# Reading a nanobody interface on an IS3/IS911 transposase

The target is an IS3/IS911 family transposase protein from Bacillota, possibly a single domain of it. The modelled binding site is mostly helical, combining exposed hydrophobic side chains with charged ones and a short loop.

Target sequence: MRIKGVRKNLTLEDRVEVVKHYLEISRDYSETAIKFEVSYQQVYQWVQKYNKFGVDGLIDRRGKRKAEDELTEVEKLKLNIKLLEAKNRRIELENAFLKKLNELEGV

Starting nanobody (VHH) sequence: QVQLQESGGGLVQAGGSLRLSCAASGSINDDSVMGWYRQAPGKQRELVAAILSARLTIYANSVKGRFTISRDNAANTVYLQMNSLKPEDTAVYYCNVMQYVGPGTLDDYWGQGTQVTVSS

Folding the sequences together gives this model.
């Protein structure tokens, strides 16, 4: 019987969920790393690559992950939209909170 | 639709403690902004404490070190632990939840408020 392993190979979907959590909820590399059981460096690098290249920065094109390189442009756009919406919802919440504080002080 | 119910207010002597609770009727997003505000007679409503994200909290300077905000997402509840209370903390305390609905659209829910009175 094969030993029940805890090793997980991260998929593109896993990396997208890590970046989504960072952008939408946490804005904290350490918290995100703990939640997803990955290293701080992995979270940092994925967020930086996403910021620079979008979802293309999250795709692993080295030999072990060739299926990720076969995504259609529509599939890539859907993932990019998911992450952009996550980022935007956090920004909208932060702006509304700041606007509320300004209204309380500036009235 | 979310309704907020505060509890835990009352009369307490200076130096005492109170714990306010605000239960939400309905699902609250993990990324919602939850907070406590207060308004004393003749004064503007002011922020007391807020949780902006899973790990980011903000406190008014007048309550830092004495008050602690926390949330329990499973219970849809936000709490305010108020220690070392002063007469200046006397106010109606309001619970607030802001959450994203869609682009350009936010829900902003307020409770009815709970009175906290700190006697000297």
């Amino acid at each position: 019987m094969r030993i029940k392993g805890v090793r997980k190979n991260l998929t593109l979907e896993d990396r997208v969920e890590v970046v989504k959590h960072y952008l939408e909820i946490s804005r904290d590399y350490s918290e995100t790393a703990i939640k997803f059981e990955v290293s701080y460096q992995q979270v940092y690098q994925w967020v930086q690559k996403y910021n620079k290249f979008g979802v293309d920065g999250l795709i692993d094109r080295r030999g072990k992950r060739k299926a990720e390189d076969e995504l259609t442009e529509v599939e890539k756009l859907k993932l990019n939209i998911k992450l952009l919406e996550a980022k935007n919802r956090r920004i909208e919440l932060e702006n509304a909170f700041l606007k509320k504080l300004n209204e309380l002080e500036g009235v | 639709q979310v309704q907020l119910q505060e509890s835990g207010g009352g009369l307490v002597q200076a130096g005492g403690s109170l714990r306010l609770s605000c239960a939400a009727s309905g699902s609250i997003n993990d990324d919602s902004v939850m907070g406590w505000y207060r308004q004393a007679p003749g004064k503007q409503r002011e922020l007391v404490a807020a949780i902006l994200s899973a790990r980011l909290t903000i406190y008014a300077n007048s309550v830092k070190g004495r008050f602690t905000i926390s949330r329990d997402n499973a219970a849809n509840t936000v709490y305010l632990q108020m220690n070392s209370l002063k007469p200046e903390d006397t106010a109606v305390y309001y619970c607030n939840v802001m959450q994203y609905v869609g682009p350009g659209t936010l829900d902003d829910y307020w409770g009815q408020g709970t009175q906290v009175t700190v006697s000297s």

All structures and binding effects described here are computed, with none measured in an experiment. Numbering runs sequentially along each chain rather than by an antibody scheme. Target residues are marked as such, and all others belong to the nanobody. Each mutant is made from and compared with the current lead, initially the starting design.

## 1. Positions 52 and 58

Q: What happens with threonine in place of Leu52 and leucine in place of Ile58?

A: Predicted binding is much weaker. Both original CDR2 residues rest against target Phe97, and the mutant has no reliable pose. Changing their polarity and shape may spoil the fit around that ring.

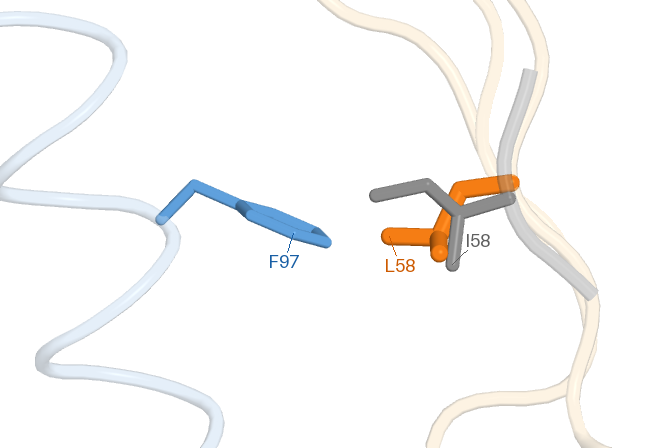
Leucine in place of Ile58 near target Phe97, overlaid on the earlier pose, with the old side chain gray, the new one orange and the target blue. Only one of the repeated predictions is pictured each time, with dashes for its possible hydrogen bonds; the text follows the consensus of the predictions, so the two can differ.

## 2. Positions 52 and 108

Q: What about phenylalanine in place of Leu52 and glycine in place of Asp108?

A: This mutant ranks far worse and cannot be placed with confidence. Phenylalanine adds bulk beside target Phe97, while glycine removes the CDR3 carboxylate that paired with target Lys100. Either could contribute.

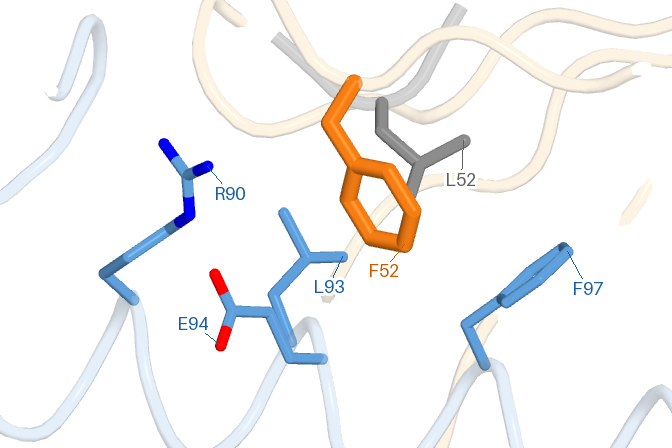
Phenylalanine in place of Leu52, with target Arg90, Leu93, Glu94 and Phe97.

## 3. Positions 52 and 100

Q: How do isoleucine in place of Leu52 and aspartate in place of Tyr100 fare?

A: Predicted affinity decreases sharply, and the pose is uncertain. In the current lead, Tyr100 of CDR3 lies against target Arg89, Glu92 and Leu93. Aspartate offers less surface and may repel that glutamate, though the new branching at position 52 could also matter.

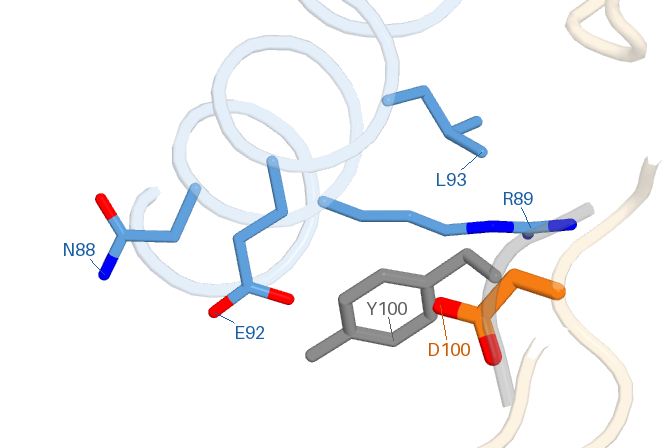
Aspartate in place of Tyr100, with target Asn88, Arg89, Glu92 and Leu93.

## 4. Positions 50 and 100

Q: What if aspartate in place of Tyr100 comes with methionine in place of Ala50?

A: The pair is predicted to be very harmful. Ala50 in CDR2 touches target Phe97, where methionine may be too large. Aspartate is again a suspect, but no dependable pose is available to explain the result.

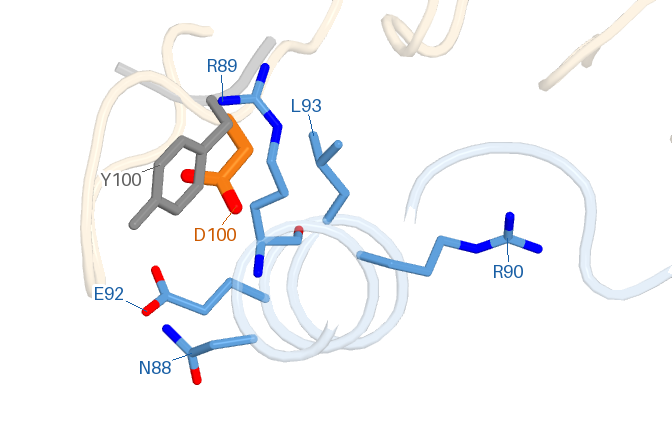
Aspartate in place of Tyr100, overlaid on the earlier pose near target Arg89, Glu92 and Leu93.

## 5. Positions 98 and 103

Q: What follows from leucine in place of Met98 and arginine in place of Pro103, both in CDR3?

A: The mutant ranks better and becomes the current lead. Leu98 keeps methionine's contacts with target Ala96 and Phe97 and trades target Lys100 for Leu93, plausibly a better hydrophobic match. Pro103 only grazed target Glu92, whereas Arg103 makes a backbone hydrogen bond with target Arg89. Tyr100 also gains a hydrogen bond to that residue's backbone while losing some packing. Neither substitution can be credited alone.

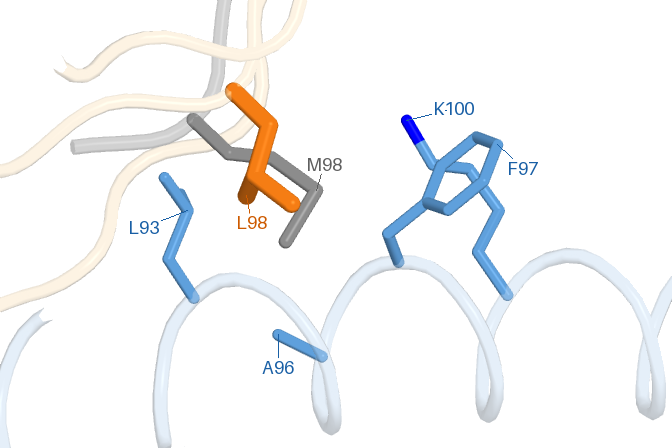
Leucine in place of Met98, with target Leu93, Ala96, Phe97 and Lys100.

## 6. Positions 53 and 108

Q: How does the design respond to glycine in place of Ser53 and tryptophan in place of Asp108?

A: Predicted affinity increases, and both are carried forward. Trp108 gives up the salt bridge to target Lys100 but covers target Ala96, Phe97 and Lys100. This broad packing may outweigh the lost polar contacts, which include a hydrogen bond from Asn96. In CDR2, Gly53 makes little contact, like the serine before it, but its flexibility may help Ala54 form a new backbone-to-backbone hydrogen bond with target Ile25.

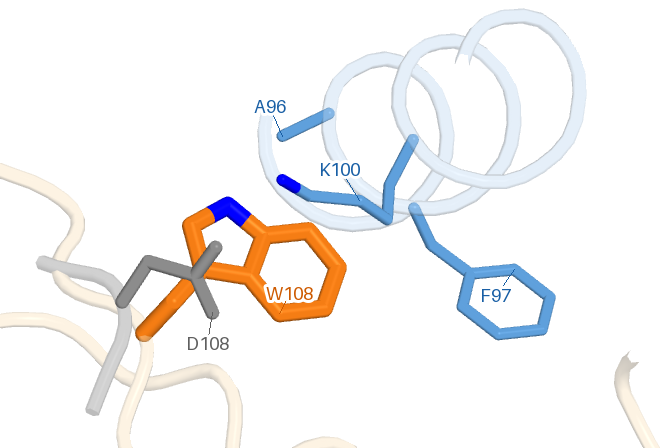
Tryptophan in place of Asp108, with target Ala96, Phe97 and Lys100.

## 7. Positions 56 and 100

Q: What do isoleucine in place of Leu56 and arginine in place of Tyr100 do?

A: Predicted binding is stronger, making this the current lead. Leu56 in CDR2 merely brushed target Arg90, while Ile56 settles against target Arg27. Arg100 retains tyrosine's contacts with target Arg89 and turns a hydrogen bond with target Glu92 into a salt bridge, a plausible source of gain. Meanwhile, Asp31 loses its salt bridge to target Arg89 and picks up target Leu93.

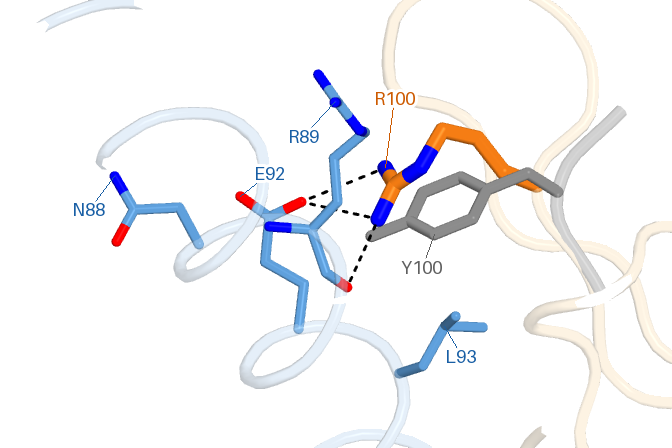
Arginine in place of Tyr100, with target Asn88, Arg89, Glu92 and Leu93.

## 8. Positions 30 and 52

Q: What comes of leucine in place of Asp30 and arginine in place of Leu52?

A: The mutant ranks far worse, with no trustworthy pose. Asp30 in CDR1 contacted target Ile25, and Leu52 lightly touched target Ile25, Arg90, Glu94 and Phe97. A long, charged arginine may fit poorly in that space.

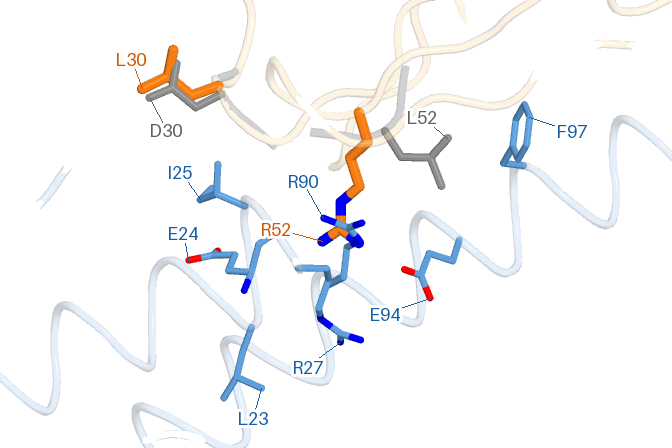
Arginine in place of Leu52 and leucine in place of Asp30, overlaid on the earlier pose near target Ile25, Arg90, Glu94 and Phe97.

## 9. Positions 50 and 55

Q: How about tyrosine in place of Ala50 and valine in place of Arg55?

A: Predicted affinity decreases greatly. Position 50 still meets target Phe97, and position 55 still meets target Asp28 and Glu31, but Ala54 loses its hydrogen bond and packing with target Ile25. Added bulk may displace CDR2, and valine removes a positive charge beside two acids.

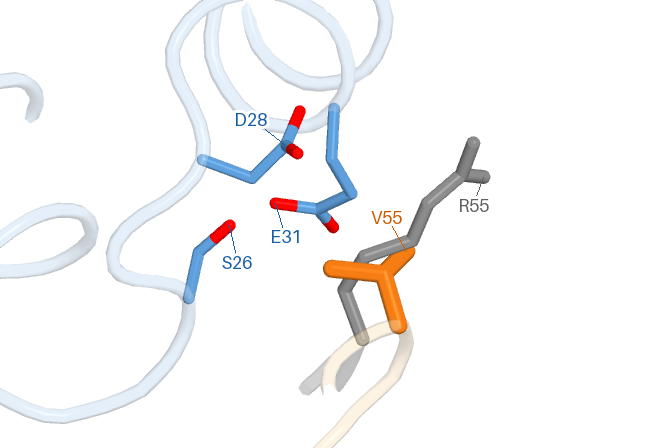
Valine in place of Arg55, with target Ser26, Asp28 and Glu31.

## 10. Positions 98 and 100

Q: What is the effect of alanine in place of Leu98 and lysine in place of Arg100?

A: Predicted binding is far weaker, and the pose is unresolved. Alanine probably cannot span target Leu93, Ala96 and Phe97 as leucine does. Lysine keeps the charge but may not reproduce arginine's bonds to target Arg89 and Glu92.

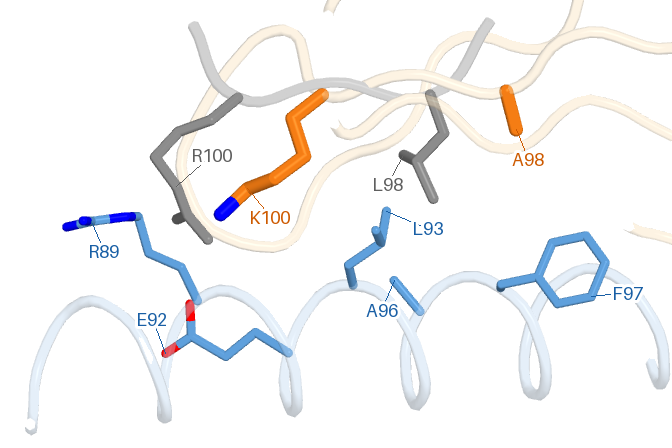
Lysine in place of Arg100 and alanine in place of Leu98, with target Arg89, Glu92, Leu93, Ala96 and Phe97.

## 11. Positions 30 and 33

Q: What happens in CDR1 with tyrosine in place of Asp30 and alanine in place of Val33?

A: Together they are predicted to be very harmful. Tyrosine adds bulk near target Ile25, and alanine shortens a side chain that touched target Phe97. Without a reliable pose, the cause stays open.

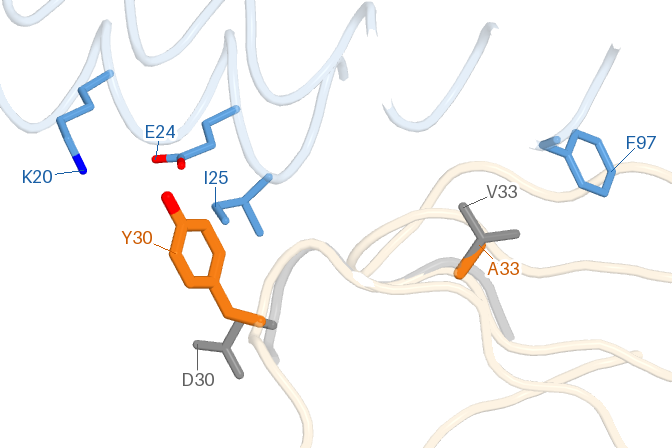
Tyrosine in place of Asp30 and alanine in place of Val33, overlaid on the earlier pose near target Lys20, Glu24, Ile25 and Phe97.

## 12. Positions 30 and 98

Q: How do phenylalanine in place of Asp30 and glutamate in place of Leu98 compare with the current lead?

A: They rank far worse. Phe30 maintains contact with target Ile25, but Glu98 scarcely reaches the hydrophobic patch that leucine covered, likely because burying a charge is costly. The pose shifts, separating framework Tyr37 from target Leu104 and framework Leu47 from target Phe97 and Leu101.

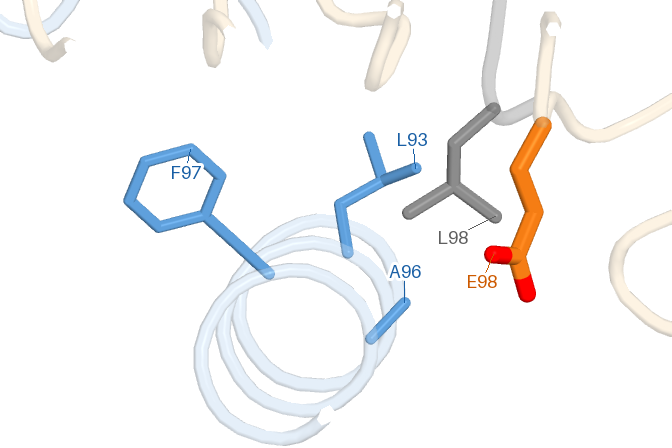
Glutamate in place of Leu98, with target Leu93, Ala96 and Phe97.

## 13. Positions 30 and 31

Q: What about glutamate in place of both Asp30 and Asp31?

A: The pair is predicted to be harmless, ranking about the same, and is not kept. Glu30 stays on target Ile25 and adds a salt bridge to target Lys35. Glu31 loses its contact with target Ile25 and remains near the like charge of target Glu24, so gains and losses may cancel.

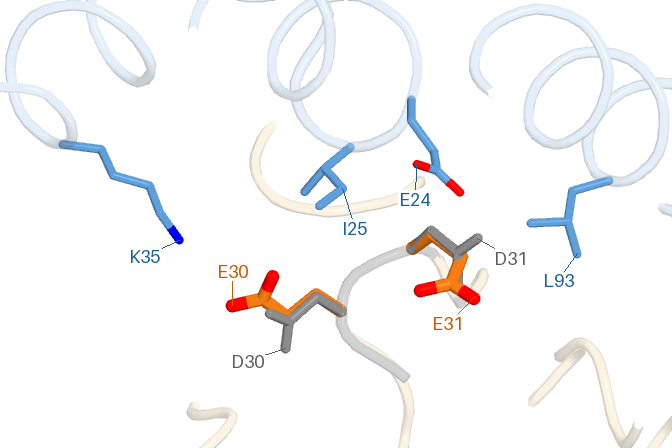
Glutamate in place of Asp30 and Asp31, with target Glu24, Ile25, Lys35 and Leu93.

## 14. Positions 55 and 106

Q: What results from threonine in place of Arg55 and valine in place of Leu106?

A: Predicted affinity decreases steeply. Thr55 gains a hydrogen bond to the backbone of target Ser26 but offers no charge to target Asp28 and Glu31, and Ala54 loses some packing. In CDR3, the shorter Val106 keeps target Leu93 but loses target Glu92. These losses seem to outweigh the new bond.

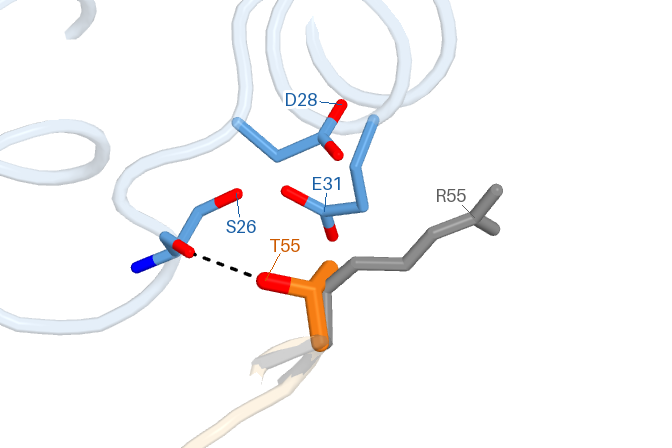
Threonine in place of Arg55, with target Ser26, Asp28 and Glu31.

## 15. Positions 30 and 58

Q: How does asparagine in place of both Asp30 and Ile58 fare?

A: Predicted binding is much weaker. Asn30 still touches target Ile25, but polar Asn58 makes no lasting contact where isoleucine met target Phe97. Leu47 also leaves that ring, and Ala54 loses its backbone hydrogen bond. Reduced hydrophobic cover is a likely contributor.

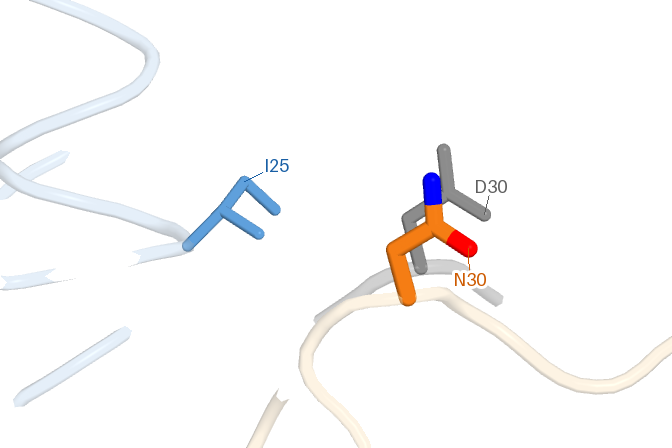
Asparagine in place of Asp30, with target Ile25.

## 16. Positions 52 and 56

Q: What do valine in place of Leu52 and leucine in place of Ile56 bring?

A: The mutant ranks worse. Position 52 makes only glancing contacts either way, while Leu56 gives up the packing against target Arg27. This suggests that isoleucine's shape is useful at position 56, although valine may share responsibility.

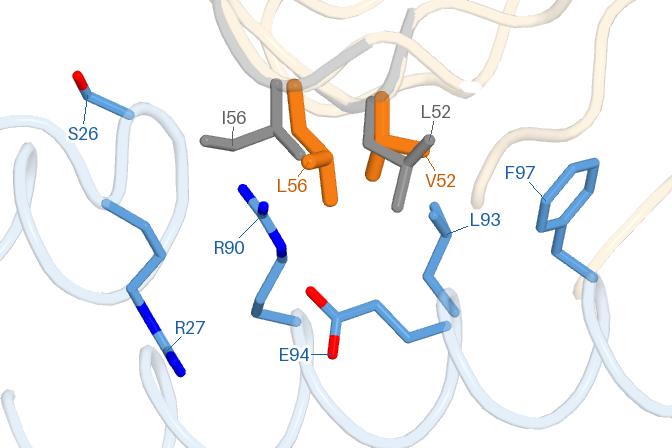
Valine in place of Leu52 and leucine in place of Ile56, with target Arg27, Arg90, Leu93, Glu94 and Phe97.

## 17. Positions 52 and 106

Q: What happens with aspartate in place of Leu52 and threonine in place of Leu106?

A: The combination is predicted to be very harmful and yields no convincing pose. Aspartate would bring negative charge near target Glu94 and Phe97, and threonine may cover target Glu92 and Leu93 less well than leucine.

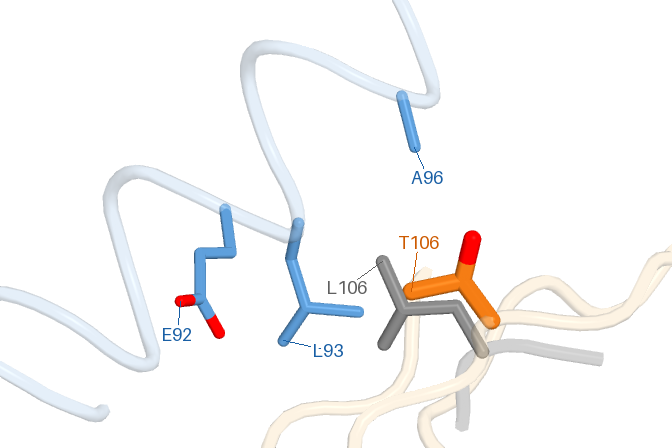
Threonine in place of Leu106, overlaid on the earlier pose near target Glu92, Leu93 and Ala96.

## 18. Positions 55 and 100

Q: How about lysine in place of Arg55 and glycine in place of Arg100?

A: This mutant ranks far worse, and its placement is uncertain. Lysine preserves the charge near target Asp28 and Glu31, but glycine cannot form the salt bridge to target Glu92. That loss is a plausible cause, though it is not tested alone.

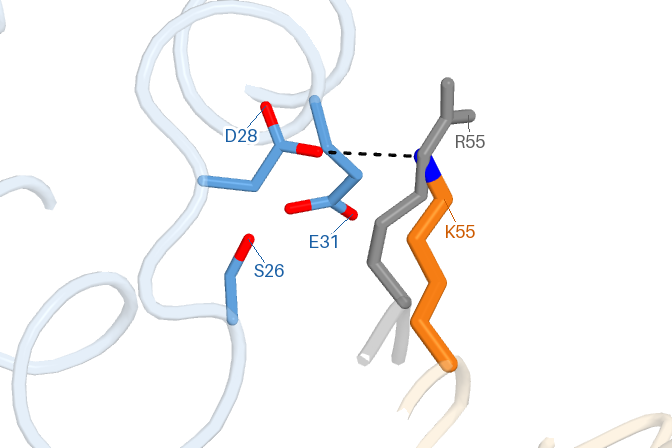
Lysine in place of Arg55, with target Ser26, Asp28 and Glu31.

## The resulting design and what the target wants

Mutant 7 is the best overall and ranks far better than the start. It carries Gly53, Ile56, Leu98, Arg100, Arg103 and Trp108, and its interface is predicted with confidence.

Final sequence: QVQLQESGGGLVQAGGSLRLSCAASGSINDDSVMGWYRQAPGKQRELVAAILGARITIYANSVKGRFTISRDNAANTVYLQMNSLKPEDTAVYYCNVLQRVGRGTLDWYWGQGTQVTVSS

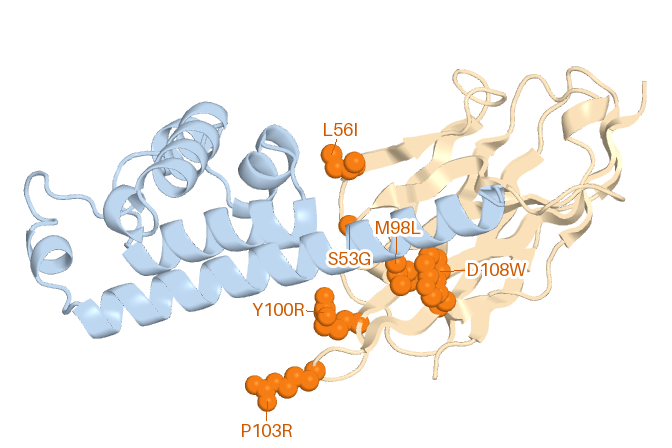
The whole final complex, with the target pale blue, the nanobody pale orange and side chains that differ from the start as orange spheres.

The predictions favor hydrophobic cover around target Phe97, supplied by Val33, Leu47, a small Ala50, Ile58, Leu98 and an aromatic Trp108. Leu106 and Tyr37 extend this cover to target Leu93 and Leu104, respectively.

Around that core, they favor arginine at position 100 for target Glu92, arginine at 55 beside target Asp28 and Glu31, and isoleucine at 56 against target Arg27. The preferred CDR2 shape lets Ala54 hydrogen-bond to the backbone of target Ile25, and either acidic side chain appears tolerated at positions 30 and 31.

They argue against polar or shortened side chains in the hydrophobic core, bulk at position 50, and replacing Leu52 despite its light contacts. Because every mutant carries two substitutions, these preferences for individual positions remain inferences.